The target is a PEP-utilising enzyme mobile domain-containing protein from Actinomycetes.

Target sequence: MRAARPRGGAARRTRPPPGCPAPARAARRCLGVRGRAKVVLDPGIAPADCAGRILVARETDPGWLSLMIAASGLVVERGTLLSHTAVTGRLLGVPAAVAVGGAVARIPDGAWIELDGRAGTVRVLDDRAR

Starting minibinder sequence: VKKDDNDENELPAKYVFTPRRRKDPKSRKALRREIYEEIVRESIDEEEIERYLEENRKLRKEYPKNKKAARVIKDLIEIYEYVLKELRQ

Structure prediction before any mutation:
Amino acid sequence: MRAARPRGGAARRTRPPPGCPAPARAARRCLGVRGRAKVVLDPGIAPADCAGRILVARETDPGWLSLMIAASGLVVERGTLLSHTAVTGRLLGVPAAVAVGGAVARIPDGAWIELDGRAGTVRVLDDRAR
Amino acid sequence: VKKDDNDENELPAKYVFTPRRRKDPKSRKALRREIYEEIVRESIDEEEIERYLEENRKLRKEYPKNKKAARVIKDLIEIYEYVLKELRQ
Repeated sequence: MRAARPRGGAARRTRPPPGCPAPARAARRCLGVRGRAKVVLDPGIAPADCAGRILVARETDPGWLSLMIAASGLVVERGTLLSHTAVTGRLLGVPAAVAVGGAVARIPDGAWIELDGRAGTVRVLDDRAR
Repeated sequence: VKKDDNDENELPAKYVFTPRRRKDPKSRKALRREIYEEIVRESIDEEEIERYLEENRKLRKEYPKNKKAARVIKDLIEIYEYVLKELRQ
């Protein structure tokens, strides 16, 4: 039921196989960043809500800086090499994926995701992918 | 109609940036230079750069205590000022 969980609809497709197995504490330092998505449409939330999470937004600008500093990764739907997300992510030394079409709609809030700079992708991890 | 294939779990990104270097001062300066050069090489909207520069200058006054934010804001201002200067010769 979580398969076609578009967004509002907690699509009750649940049920699928057993829940997500507990992954080993491995490789927290790999170049890919894994973390729970924090989907944010309005930067007026507390930066602590993004702490350790991967910020997912339509775009960012300087008003988002405190959230971006707290985040462990960045995903935005719009942007270029010039954009605030791209430049700030490099300056912060955190992974950033830019111009990811459909990210806000396709990435469930709280879902485990992985930014892969080598593959050039953002992947929504299955409950069992760890 | 969304006929999701396996790609519903994988989203391509046009640009992905991942840090590889540690805290090497030369690496940090090289990163700034690379960012400068990339911004200059792309067709950049000067109005957008000017807008971001002004916004960062306002933010600098609002983040006096957060050293990481202050550093990032300072770096952004320097990059945008440099780019505007280079675009105007």

All structures and outcomes described here are model predictions, and none has been checked by experiment.

## Trial 1

The binder's edits are L to I at position 11, V to A at position 16 and L to V at position 59. L11, in the first strand, rests against target V100, A103, R106 and I107. V16, in the second strand, meets target A97, G117 and G120, while helical L59 touches target P62.

The variant ranks about level with the parent sequence, which stays in place. I11 loses target A103, but A16 and V59 keep their partners. All three remain nonpolar, which may explain the tolerance.

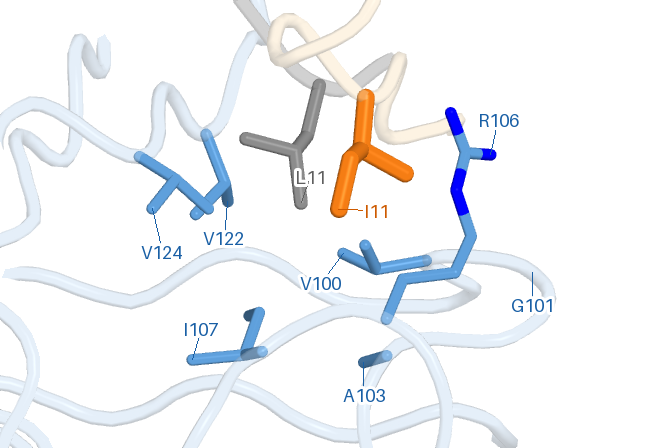
L to I at position 11 near target V100, A103, R106 and I107, with the old side chain gray, the new one orange and target residues blue. The close-ups each come from a single predicted structure, whose polar contacts are dashed; the description keeps to bonds found in a majority of the models.

## Trial 2

This trial changes K to H at position 2, E to R at position 10 and L to Y at position 11. Binder K2 has no lasting target contact, E10 touches target T121 and forms a salt bridge with R123, and L11 occupies the patch around target V100.

Binding is predicted to be essentially unchanged, and the edits are dropped. Binder R10 puts a positive charge near target R123, and Y11 keeps target R106 and I107 but loses V100 and A103. Its backbone hydrogen bond to target V122 survives, so strand pairing may matter more here than the salt bridge.

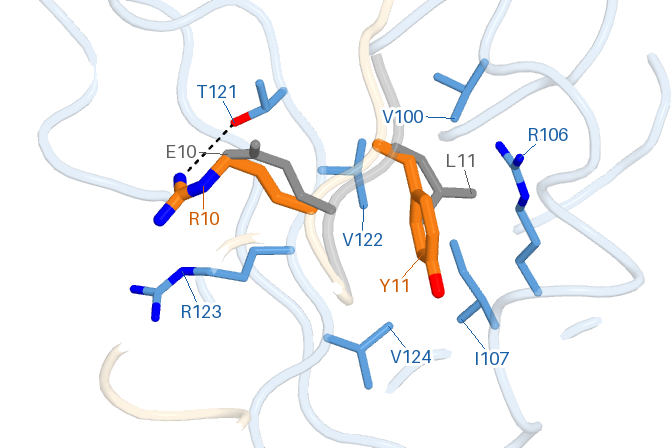
L to Y at position 11 and E to R at position 10, with target R106, I107, T121 and R123.

## Trial 3

The edits are F to L at position 17 and E to R at position 55. Binder F17 ends the second strand, lying against target L81, A86 and R90. E55, in the third helix, touches target P62.

The pair is expected neither to help nor to hurt, and is not kept. Binder L17 reaches the same residues, suggesting that an aromatic ring is not essential. R55 adds a salt bridge to target D61 with no evident net benefit.

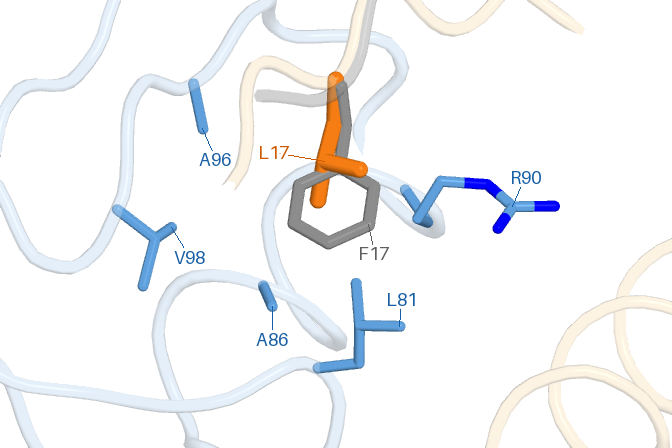
F to L at position 17, with target L81, A86 and R90.

## Trial 4

Here P goes to G at position 19 and L to Q at position 76. The binder's loop residue P19 lies along target G93, V94 and P95, and L76, in the fourth helix, contacts target V87 and L91.

This design ranks better and becomes the parent sequence. Binder G19 has no stable contact, while Q76 keeps target V87 and trades L91 for a hydrogen bond to T88. Elsewhere, binder T18, Y52 and Y63 gain target V33, S83 and G63 respectively, while V72 and I73 lose contacts. An amide suits the threonine hydroxyl, and glycine may let the loop settle differently, but the two effects cannot be separated.

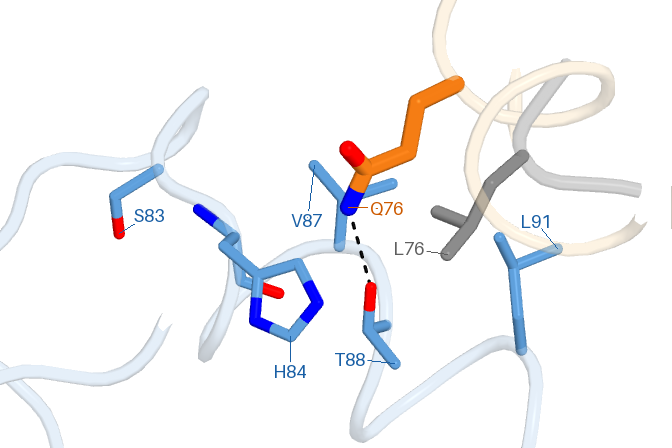
L to Q at position 76, with target V87, T88 and L91.

## Trial 5

The edits are F to I at position 17, T to P at position 18 and L to V at position 59. In the parent sequence, F17 meets target L81, A86 and R90, T18 touches target V33, and L59 touches target P62.

The combination is predicted to weaken binding and is discarded. Binder I17 adds side-chain contact with target A96 but loses L81, P18 only grazes target R29 and P95, and V59 keeps its partner. Isoleucine's branch near the backbone may fit poorly, or proline may constrain the loop.

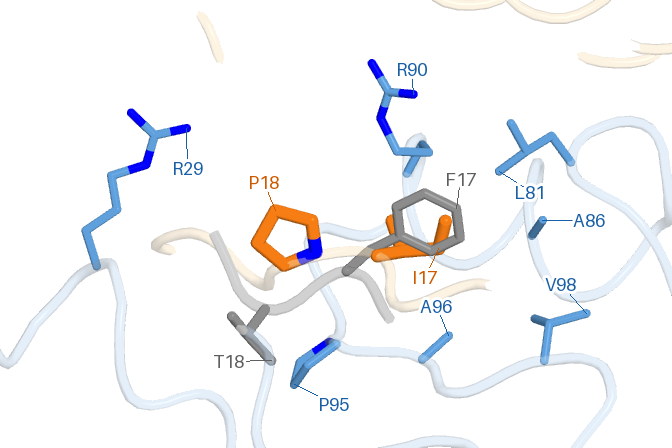
F to I at position 17 and T to P at position 18, with target R29, L81, A86, R90 and P95.

## Trial 6

F to I at position 17 is now paired with Y to L at position 63. Binder F17 reaches target L81. Y63, in a loop, sits against target P62 and G63 and hydrogen-bonds to the G63 backbone.

The variant ranks much worse, so the parent sequence stands. Binder I17 again misses target L81, and L63, with no hydroxyl to donate, loses steady contact altogether. Weakening two separate parts of the interface could explain the large drop.

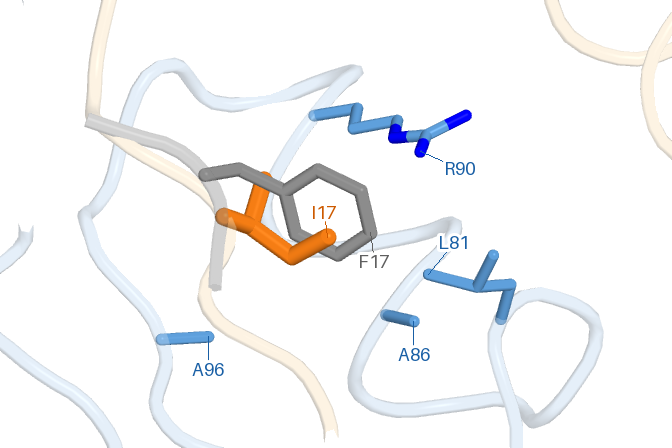
F to I at position 17, with the old binder overlaid on the new pose, beside target L81, A86, R90 and A96.

## Trial 7

This trial combines L to I at position 11 with E to G at position 55. Binder L11 contacts the patch including target A103, while E55 has no persistent partner in the current parent sequence.

The edits are expected to hurt and are not retained. Binder I11 loses target A103, and G55 only brushes target P62. Besides the poorer fit at position 11, glycine may destabilize the binder's third helix.

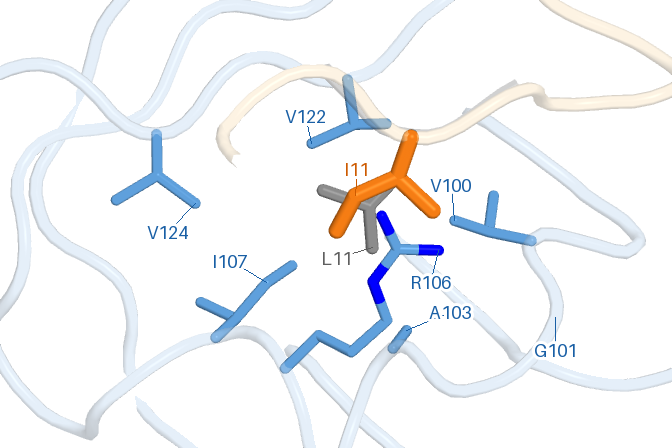
L to I at position 11, with target V100, A103, R106 and I107.

## Trial 8

L to I at position 11 comes with Y to G at position 15. Binder L11 touches target A103 and its neighbors. Y15, in the second strand, covers target T80, L81 and V98 and pairs with the V98 backbone.

The variant is predicted to bind far worse and is set aside. Binder I11 again loses target A103. G15 keeps only the backbone bond, and neighboring K14 loses its backbone bond to target A99. Removing the ring probably both uncovers a nonpolar surface and loosens the strand.

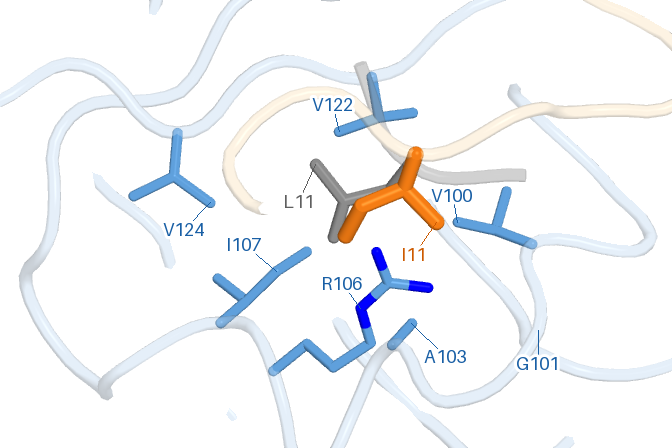
L to I at position 11, beside target V100, A103, I107 and V122.

## Trial 9

The edits are E to V at position 10 and V to A at position 16. Binder E10 touches target T121 and pairs its charge with R123, while V16 lies over target A97, G117 and G120.

The design ranks worse, and neither edit is carried forward. Binder V10 contacts target T121 and R123 without a salt bridge. A16 retains only target G117, though binder A13 picks up the other two partners. Alanine may be too small here, but it kept all three in trial 1, so its cost may depend on the surrounding sequence.

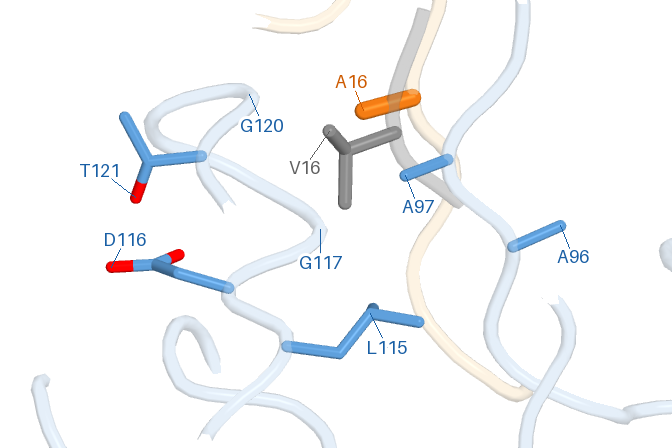
V to A at position 16, with target A97, G117 and G120.

## Trial 10

This trial changes D to Y at position 4, I to M at position 39 and Y to E at position 52. Binder D4 has no regular partner. I39, in the second helix, touches target L82, and Y52, in the third, meets target L82 and S83 and hydrogen-bonds to T80.

Binding is predicted to weaken, and the parent sequence is kept. Binder Y4 finds no partner and M39 retains target L82, but E52 loses the hydrogen bond and scarcely reaches target L82 and S83. Placing a shorter, charged side chain beside a leucine is the likeliest cost.

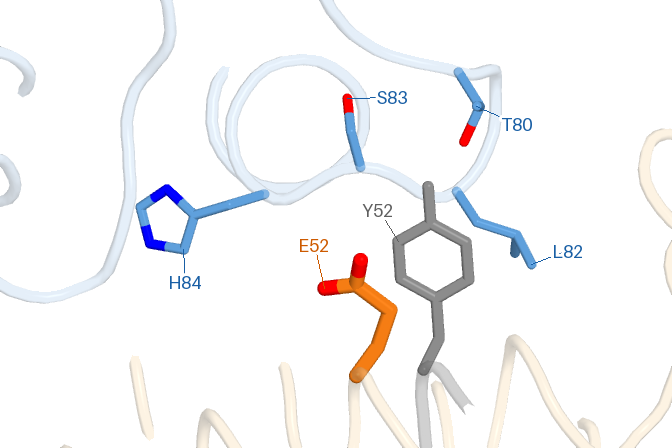
Y to E at position 52, with target T80, L82 and S83.

## Trial 11

D to Y at position 4 is combined with L to I at position 11. Binder D4 makes no consistent contact, and L11 meets target V100, A103, R106 and I107.

The pair is expected to hurt and is left behind. Binder Y4 stays unengaged and I11 again lacks target A103, although binder E42 gains target L81. Leucine's shape may suit this patch better, but the level result in trial 1 argues against a fixed penalty for isoleucine.

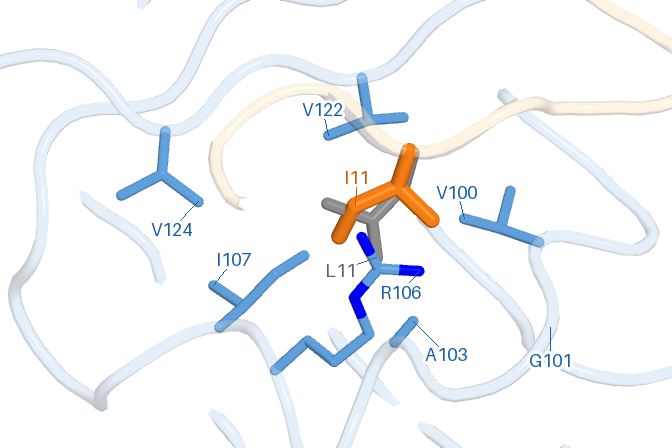
L to I at position 11, near target A103, R106 and I107.

## Trial 12

The edits are N to Y at position 9, F to L at position 17 and Q to Y at position 76. Binder N9 touches target V124 and pairs with its backbone, F17 meets target L81, A86 and R90, and Q76 contacts target V87 and hydrogen-bonds to T88.

This variant is predicted to bind worse and is not adopted. Binder Y9 adds a hydrogen bond to the target R106 backbone, and L17 keeps its partners. Y76 reaches target L91 but gives up the T88 bond, and binder D7 moves near the like-charged target D126. Either of these last two changes could contribute to the decline.

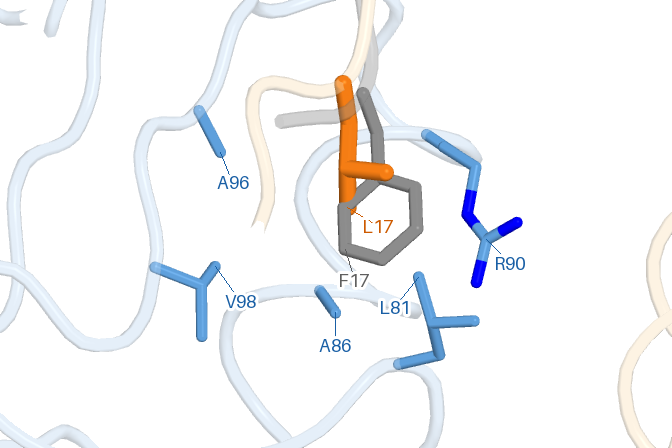
F to L at position 17, beside target L81, A86, R90 and A96.

## Trial 13

This trial makes P to R at position 12, K to I at position 68 and Q to L at position 76. Binder P12 only skims the target around V100 and G120. K68, in the fourth helix, touches target I69, and Q76 holds its bond to target T88.

The result ranks worse, leaving the parent sequence unchanged. Binder R12 remains peripheral, I68 keeps target I69, and L76 exchanges the T88 bond for contact with target L91. Binder Y52 also loses its bond to target T80. Together with trials 4 and 12, this suggests glutamine is useful at position 76, though no trial isolates it.

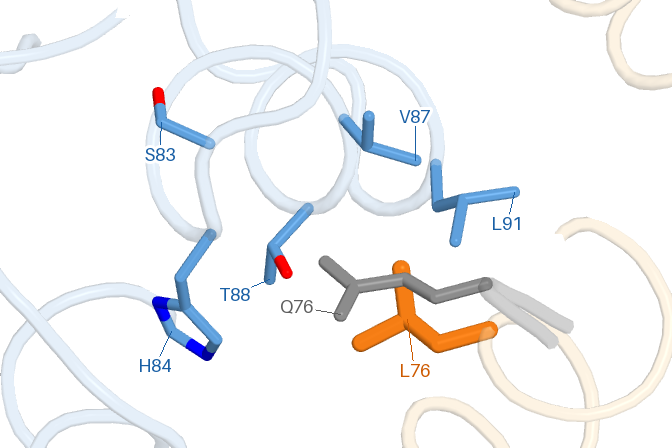
Q to L at position 76, with target V87, T88 and L91.

## Trial 14

The edits are D to Y at position 4, E to V at position 10 and K to I at position 68. Binder D4 has no settled contact, E10 meets target T121 and forms a salt bridge with R123, and K68 lies against target I69.

Together they are predicted to strengthen binding, and all three enter the parent sequence. Binder V10 contacts target T121 and R123 and makes a backbone hydrogen bond to R106. I68 keeps target I69, Y4 has no partner, and E42 gains target L81. Valine favors strands, and isoleucine offers a nonpolar match for target I69. Each edit also appears in a variant that ranks worse, so none can take the credit alone.

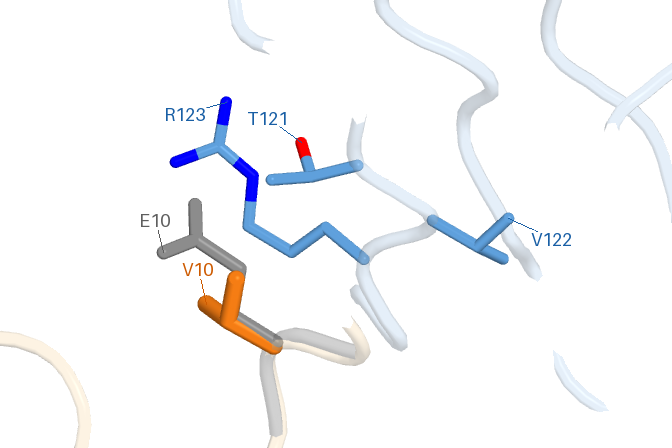
E to V at position 10, with target T121, V122 and R123.

## Trial 15

Here V goes to A at position 16 and E to G at position 55. Binder V16 now covers target A97, D116, G117 and G120, while E55 has no steady partner.

The variant ranks far worse and is dropped. Binder A16 keeps only target G117, G55 makes no lasting contact, and I49 loses target L82. Reduced strand packing and a more flexible third helix plausibly add up.

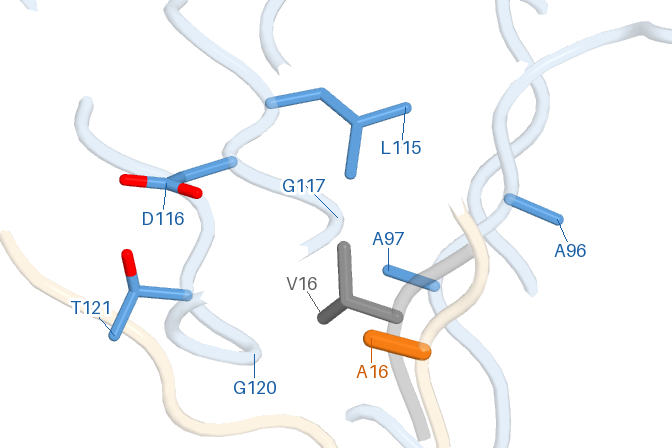
V to A at position 16, with target A97, D116, G117 and G120.

## Trial 16

The edits are Y to G at position 15 and T to P at position 18. Binder Y15 lies across target T80, L81 and V98, and T18 touches target V33.

They are expected to hurt substantially, and the parent sequence stays. Binder G15 retains just its backbone bond, K14 again loses its bond to target A99, and P18 only grazes target P95. The resemblance to trial 8 points to the missing tyrosine as a major cause.

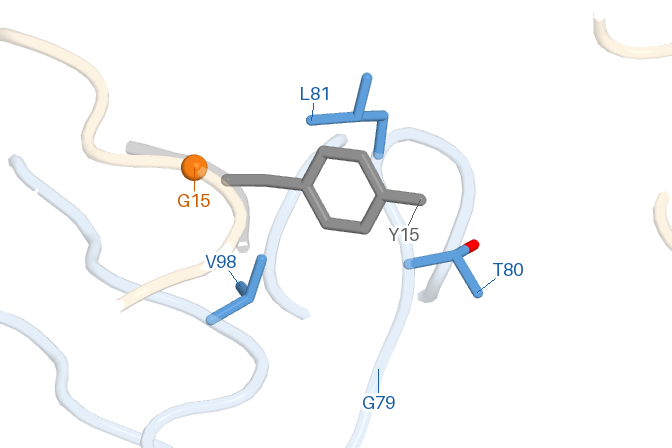
Y to G at position 15, with target T80, L81 and V98.

## Trial 17

This trial pairs F to I at position 17 with I to M at position 39. Binder F17 contacts target L81, A86 and R90, and I39 contacts target L82.

The design is predicted to bind much worse and is not kept. Binder M39 retains its partner, but I17 loses target L81 and T18 loses target V33. Leucine keeps the L81 contact in both its trials, so reach and branching at position 17 probably matter more than aromaticity. Methionine may also contribute, since both variants carrying it rank worse.

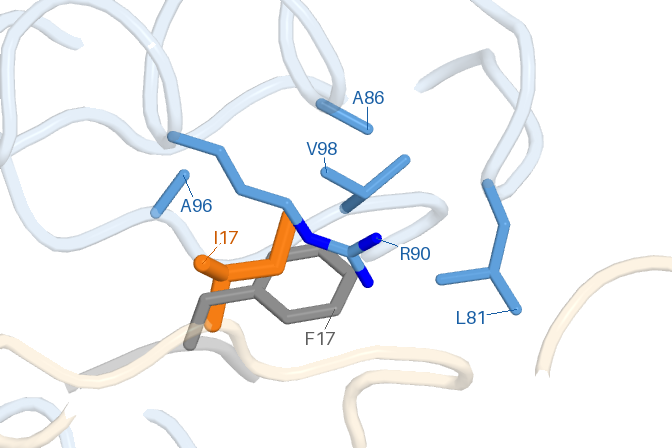
F to I at position 17, with target L81, A86 and R90.

## The resulting design

The best design overall comes from trial 14 and ranks far better than the start, with a confidently predicted interface. It carries Y4, V10, G19, I68 and Q76.

Final sequence: VKKYDNDENVLPAKYVFTGRRRKDPKSRKALRREIYEEIVRESIDEEEIERYLEENRKLRKEYPKNKIAARVIKDQIEIYEYVLKELRQ

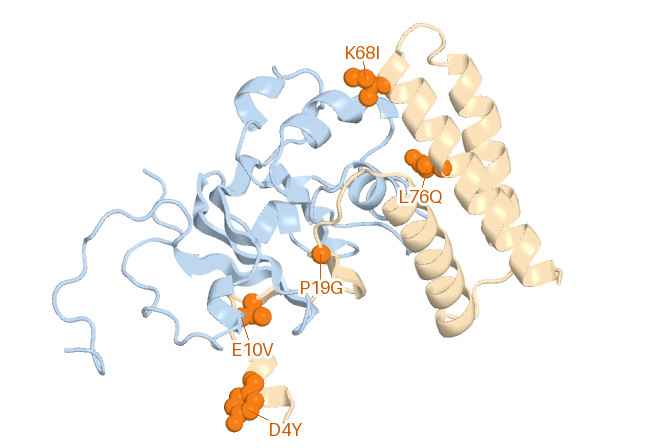
The whole final complex, with the target pale blue, the binder pale orange and side chains that differ from the start as orange spheres.

## What this target wants

The predictions favor a binder whose strands pair with the target backbone around A96, V98, V122 and V124. On those strands, they favor leucine at position 11 for the patch around target A103, tyrosine at 15 over target T80, L81 and V98, and valine at 16. Position 17 suits phenylalanine, or possibly leucine, reaching target L81. Valine serves at position 10, where a salt bridge appears dispensable.

Beyond the strands, the favored set includes isoleucine at 39 against target L82, and tyrosines at 52 and 63 that combine packing with hydrogen bonds to target T80 and G63. It also includes isoleucine at 68 beside target I69 and glutamine at 76 bonding to target T88, the latter alongside glycine at 19.

The predictions argue most strongly against glycine at 15 and isoleucine at 17, and also against proline at 18, glycine at 55 and replacing either hydrogen-bonding tyrosine. Isoleucine at 11 and alanine at 16 mostly appear in poorer designs. Because every trial combines edits, these preferences are inferences from recurring patterns.